Side-chain substitutions in a minibinder against a TfoX N-terminal domain protein

The target is a TfoX N-terminal domain-containing protein from Microbacteriaceae.

Target sequence: MAEGFNQAFADVAFALQSDPDDDVTLDGDRLLVKGRLFAYLDGSALVVDLPAPRSADLIERGVAQPATGSTAATGAWTAITAEDDWPELASEAHQFVGEPAVGRDS

Starting binder sequence: SAAKRVAALGKLTRRIIAFFREEAARPRSPESLKALAELLKRLIAEQSARLEEHKRRGEISPERYEEIANLLRELAAEVEKLEERIARMEQ

The predicted pose of the binder on its target:
């Protein structure tokens, strides 16, 4: 029945691209910051790359599930099914993955 | 800064137009086209509200205001055409 786009995902993508220092690319179901994947749509869930402690906390509270991605996460791939949580968590992932690579780049 | 936020508004408005053109060009059910129209109406309302706020605060030149306002009017006209297309599909 649903063909071709998810409204909630599109809303998150455009909200992220509204930032004046916008460095976000929307590529199909994938969101990238400077070429690095930080979020993608997997069926009805948004999968985001969050700091490992944050991911663990969300999973413990029952609001998220562990996930995997096509690339290695900077922190932990975390699946979110409740659309009301998508804007905040996508923004957190954007900031986390988009941070300058001080001390983590080899 | 206000200047960076106004520039971002114009950039985002052009991205929304590009998105619409890509999505409207695909074969879609009337239900999918309705969902697209509803999304675009919400996005237009949001960008229009931001534009009017910048005008009220004196943060945008008349030339830049008209540029963005024209983009939003054209997008709204495209949404109206889409809604007419949907209505004909349902006859």
């Amino acid at each position: 029945m649903a063909e071709g786009f998810n409204q909630a995902f599109a809303d998150v993508a455009f909200a992220l691209q509204s930032d004046p220092d916008d460095d976000v690319t929307l590529d199909g179901d994938r969101l990238l910051v400077k070429g690095r994947l930080f979020a993608y749509l997997d069926g009805s869930a948004l999968v985001v790359d969050l700091p490992a402690p944050r991911s663990a906390d969300l999973i413990e509270r029952g609001v998220a599930q562990p996930a995997t991605g096509s690339t290695a996460a900077t922190g932990a791939w975390t699946a979110i099914t409740a659309e009301d949580d998508w804007p905040e968590l996508a923004s957190e992932a954007h900031q986390f993955v988009g941070e300058p690579a001080v001390g983590r780049d080899s | 800064s206000a200047a960076k936020r106004v520039a971002a508004l114009g950039k985002l408005t052009r991205r929304i137009i590009a998105f619409f053109r890509e999505e409207a060009a695909r074969p879609r059910s009337p239900e999918s086209l309705k969902a697209l129209a509803e999304l675009l109406k919400r996005l237009i309302a949001e960008q229009s509200a931001r534009l009017e706020e910048h005008k009220r605060r004196g943060e945008i030149s008349p030339e830049r205001y008209e540029e963005i306002a024209n983009l939003l009017r054209e997008l709204a006209a495209e949404v109206e055409k889409l809604e007419e297309r949907i209505a004909r599909m349902e006859q």

All structures here are computed, so every effect on binding is a prediction and not a measurement.

The first variant, R42H, changes Arg42 in the binder's second helix, which forms a salt bridge with target Asp11. In its presence, predicted binding appears unaffected. His42 hydrogen bonds to the same aspartate, so one polar contact may be standing in for another. The starting design remains the baseline, the best design so far.

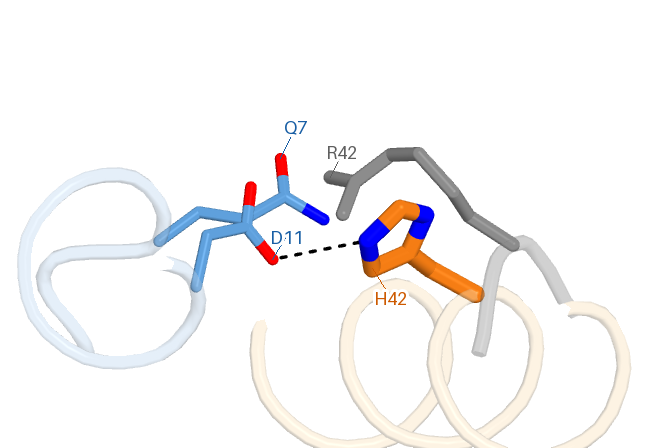
R42H beside target Gln7 and Asp11, with the old side chain in gray, the new one in orange and target residues in blue. Here and below, any dashes link polar atoms that lie close in one sampled model; the description keeps to bonds found in a majority of the models.

R15K alters the first helix, where Arg15 lies against target Gln17, hydrogen bonds to its backbone and pairs with target Asp22. The computed effect on binding is favorable. Lys15 trades those contacts for a hydrogen bond to the backbone of target Val24, while binder Arg5 and Leu39 pick up target Pro20 and Asp11, respectively. The slimmer lysine may let the helices settle more comfortably. R15K joins the baseline.

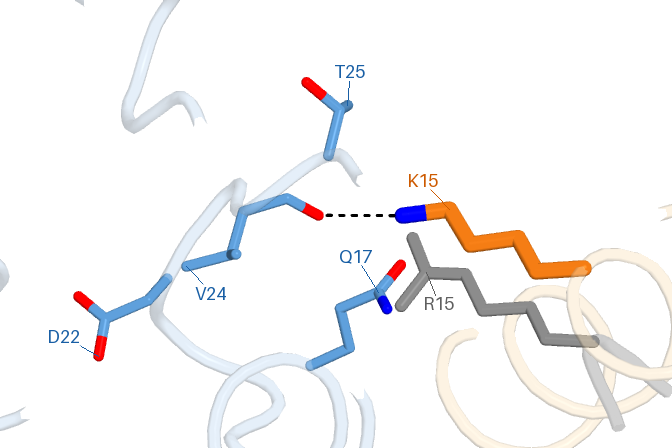
R15K with target Gln17, Asp22, Val24 and Thr25.

Q91R replaces the binder's last residue, which has no lasting contact with the target. Modeled binding comes out about equal to the baseline. Arg91 finds no partner either, which probably explains why its charge adds nothing.

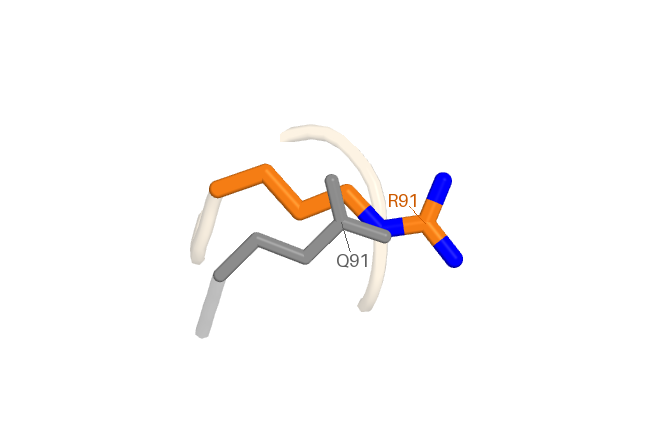
Q91R, with no target residue near enough to draw.

S32R changes a serine early in the second helix that hydrogen bonds to the backbone of target Phe5. It leaves the binder's predicted hold looser and is set aside. Arg32 bonds to the backbone of target Glu3 instead and rests on Gly4, while binder Phe19 loses touch with target Leu26. A long side chain here may nudge the rest of the interface out of position.

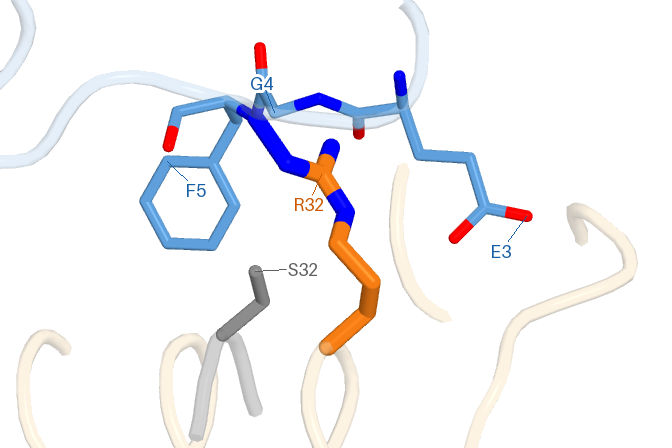
S32R with target Glu3, Gly4 and Phe5.

R28N sits in the loop between the first two helices, where Arg28 leans on target Phe5. With this substitution, binding appears unchanged in the model. Asn28 only grazes target Glu3 and Gly4. Among other shifts, binder Lys15 gains a hydrogen bond to target Gln17 and binder Phe19 leaves target Leu26, so gains and losses may cancel. Arg28 stays.

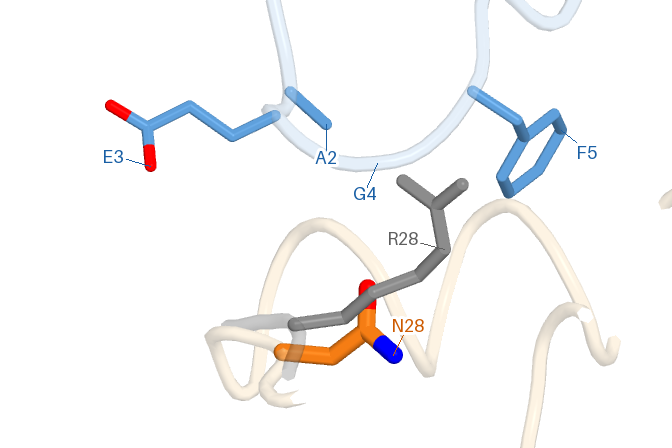
R28N with target Ala2, Glu3, Gly4 and Phe5.

L39R replaces a second-helix leucine that touches target Phe5 and Asp11. Its predicted effect is strongly unfavorable. The binder can no longer be placed reliably on the target, so there are no new contacts to interpret. Despite the nearby aspartate, this spot probably needs a nonpolar side chain, since burying a charge is costly.

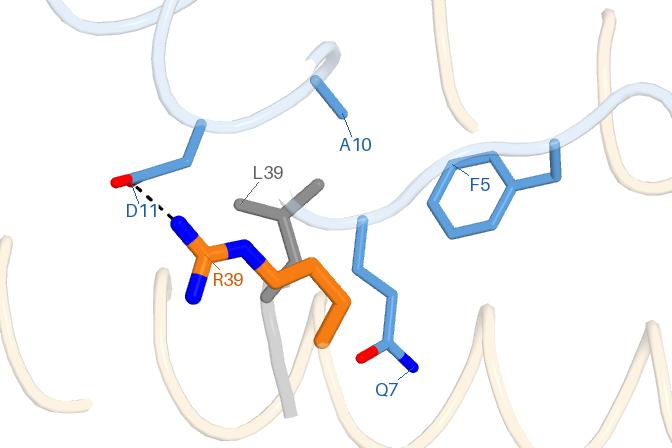
L39R with target Phe5, Gln7, Ala10 and Asp11.

One helical turn earlier, L36Y changes another leucine that rests against target Phe5. Computed binding comes out far weaker than for the baseline, again without a trustworthy model of the complex. Tyrosine's rigid ring or polar hydroxyl may not fit the space that leucine fills. Leu36 is kept.

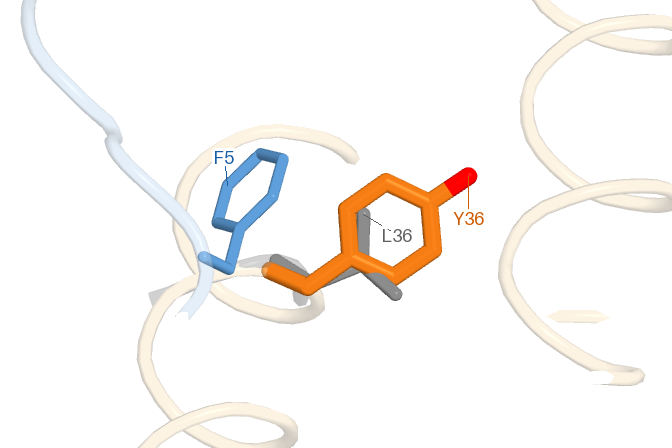
L36Y with target Phe5.

L39F returns to binder Leu39 and its contacts with target Phe5 and Asp11. It leaves the predicted hold on the target tighter. Phe39 keeps both partners and also reaches target Gln7, Ala10 and Phe14. The ring likely helps by covering more of the target's helix while staying nonpolar, as arginine could not. The baseline now carries R15K+L39F.

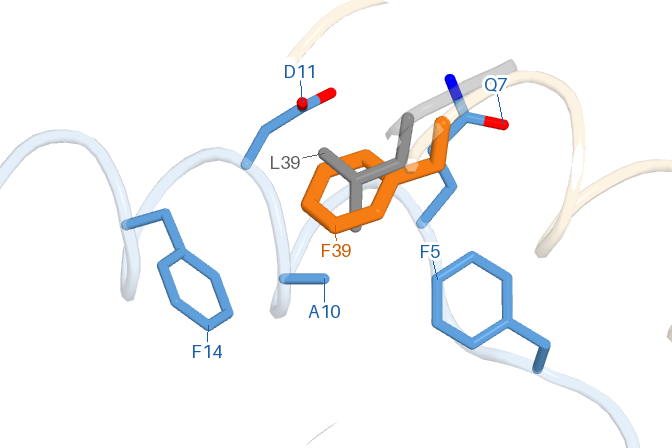
L39F with target Phe5, Gln7, Ala10, Asp11 and Phe14.

L12S changes a first-helix leucine nestled against target Phe14, Gln17 and Ser18. In its presence, predicted binding appears greatly diminished. Ser12 makes no stable contact with the target, presumably because it is too short and polar to cover this patch. The baseline retains leucine.

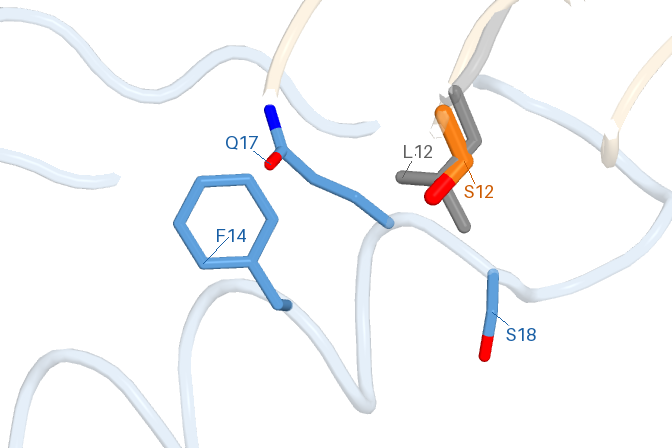
L12S with target Phe14, Gln17 and Ser18.

S32D revisits binder Ser32, which now hydrogen bonds to the backbones of target Glu3 and Phe5. The modeled effect on binding is neutral, and serine stays. Asp32 gives up those bonds and sits against target Gly4, while binder Ala35 meets target Phe5. Because aspartate is tolerated without the Phe5 bond, arginine's earlier penalty more likely came from its size or charge.

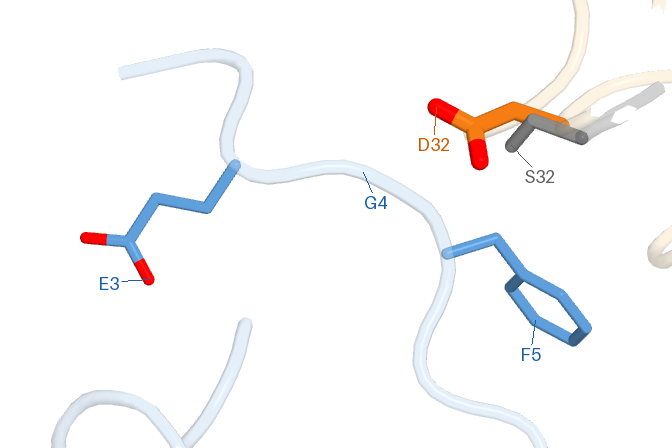
S32D with target Glu3, Gly4 and Phe5.

K4I lies near the start of the first helix, where Lys4 touches target Pro20 and forms a salt bridge with Asp21. Predicted binding comes out level with the baseline, although Ile4 merely brushes Pro20. The salt bridge may be worth little, as is common for charge pairs exposed to water. The substitution is not carried forward.

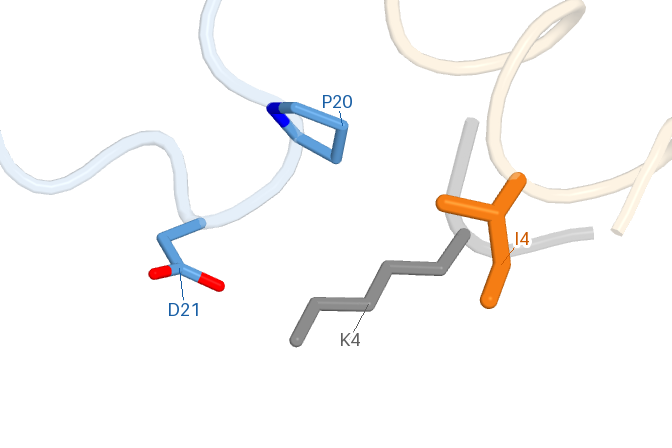
K4I with target Pro20 and Asp21.

S29D changes a binder loop serine in glancing contact with target Ala2. It leaves the computed hold as it was. Asp29 settles against Ala2 and binder Ser32 against target Gly4, but such small residues probably offer too little surface to matter. Ser29 remains.

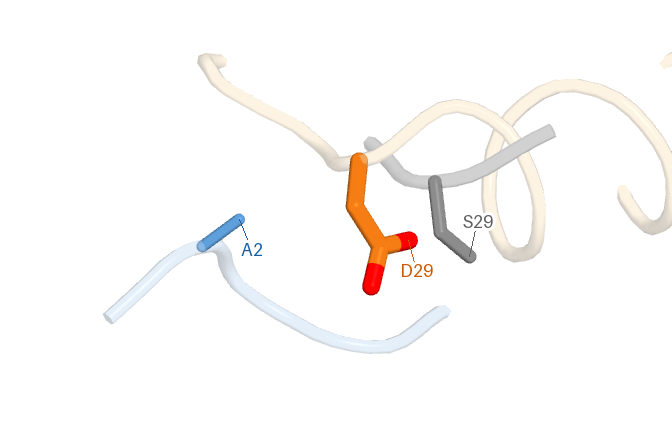
S29D with target Ala2.

In the same loop, R26H replaces an arginine that pairs with target Glu3. With histidine there, predicted binding appears unaffected, and the baseline stands. His26 has no consistent partner, and binder Arg28 slips off target Phe5, suggesting that neither loop contact is essential.

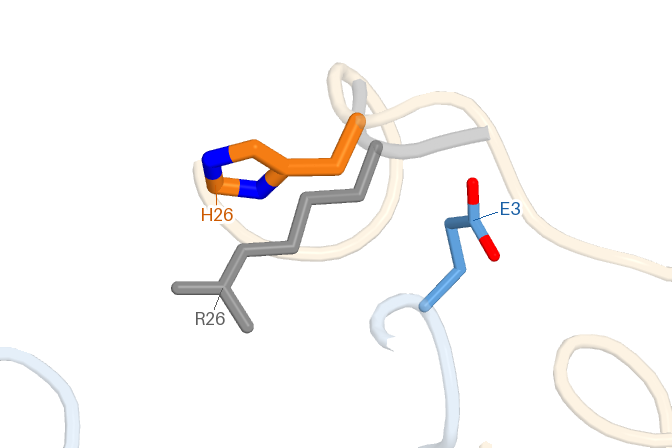
R26H with target Glu3.

F19H changes a first-helix phenylalanine that contacts target Phe5, Phe14 and Leu26. Its predicted effect on binding is unfavorable. His19 holds no persistent contact with the target. Although histidine is also aromatic, it is smaller and more polar, and likely a poor match for this greasy cluster. Phe19 is kept.

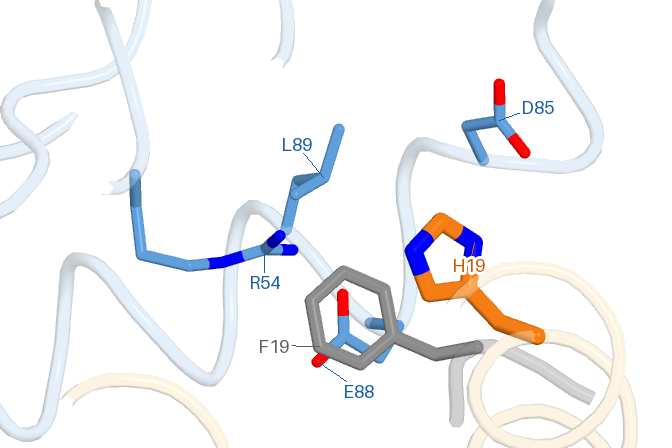
F19H, with the old binder laid onto the new pose, near target Arg54, Asp85, Glu88 and Leu89.

Next door, F20A replaces binder Phe20, which makes no regular contact with the target. Modeled binding comes out far stronger than for the baseline. Ala20 does not engage the target either, and the only gain is a hydrogen bond from binder Lys15 to target Gln17. That bond also appeared with R28N, to no net benefit, so the contacts do not explain the result. Removing the ring may change how the binder's own helices fit together. F20A joins the baseline.

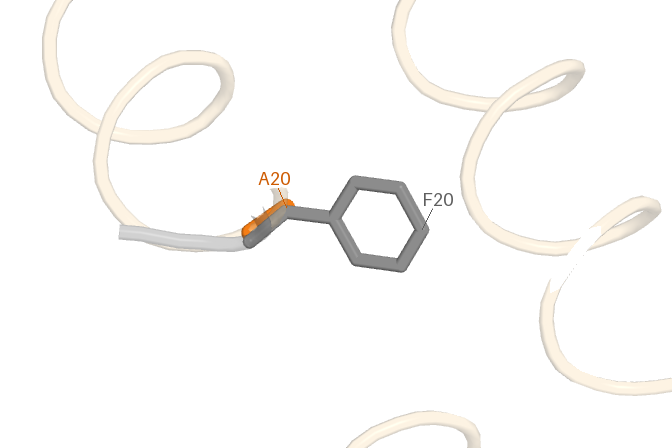
F20A, with no target residue near enough to draw.

P27L swaps a binder loop proline that has no settled contact with the target. It leaves the predicted hold about the same and is not adopted. Leu27 reaches target Gly4 and Phe5, and binder Arg26 bonds to the backbones of target Ala2 and Gly4. However, binder Arg28 loses target Glu3 and Phe5, and binder Ser32 loses its bond to Phe5. The loop seems to exchange one workable arrangement for another.

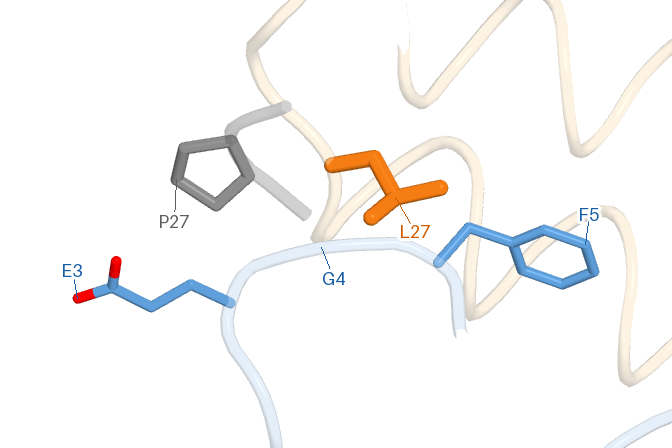
P27L, with the old binder laid onto the new pose, near target Glu3, Gly4 and Phe5.

The best design overall is R15K+F20A+L39F. It is predicted to bind far better than the starting design, and its interface is modeled with confidence.

Final binder sequence: SAAKRVAALGKLTRKIIAFAREEAARPRSPESLKALAEFLKRLIAEQSARLEEHKRRGEISPERYEEIANLLRELAAEVEKLEERIARMEQ

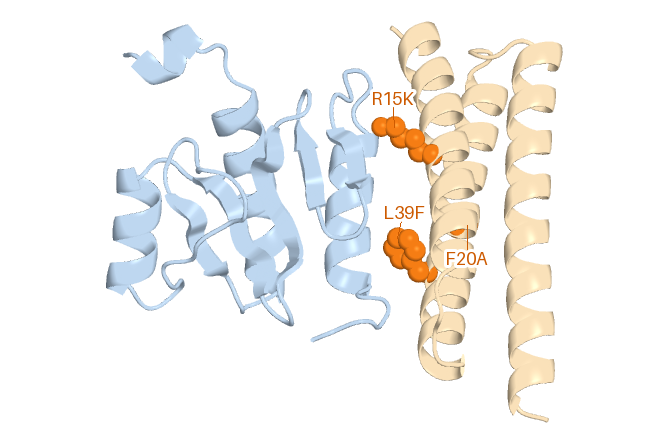
The whole final complex, with the target in pale blue, the binder in pale orange and the side chains changed by R15K+F20A+L39F as orange spheres.

Against this target, the predictions favor a nonpolar face built around target Phe5 and Phe14. On the binder, that means leucine at positions 12 and 36 and phenylalanine at 19 and 39, with the untested Ile16 and Leu43 also lying against target Phe14. Every more polar replacement tried in this core lowers predicted binding, so small polar residues, charges and polar rings are the things to avoid there. Extra nonpolar bulk is favored at 39.

Around the core, the predictions prefer lysine to arginine at binder position 15, where it ends up reaching target Gln17, Asp22 and the backbone of Val24. Position 32 accepts a short serine or aspartate but fares worse with arginine, and position 42 can meet target Asp11 with either arginine or histidine. The substitutions tried in the loop and near the chain ends make little difference. Finally, the predictions strongly favor alanine over phenylalanine at position 20, so a side chain can matter without touching the target.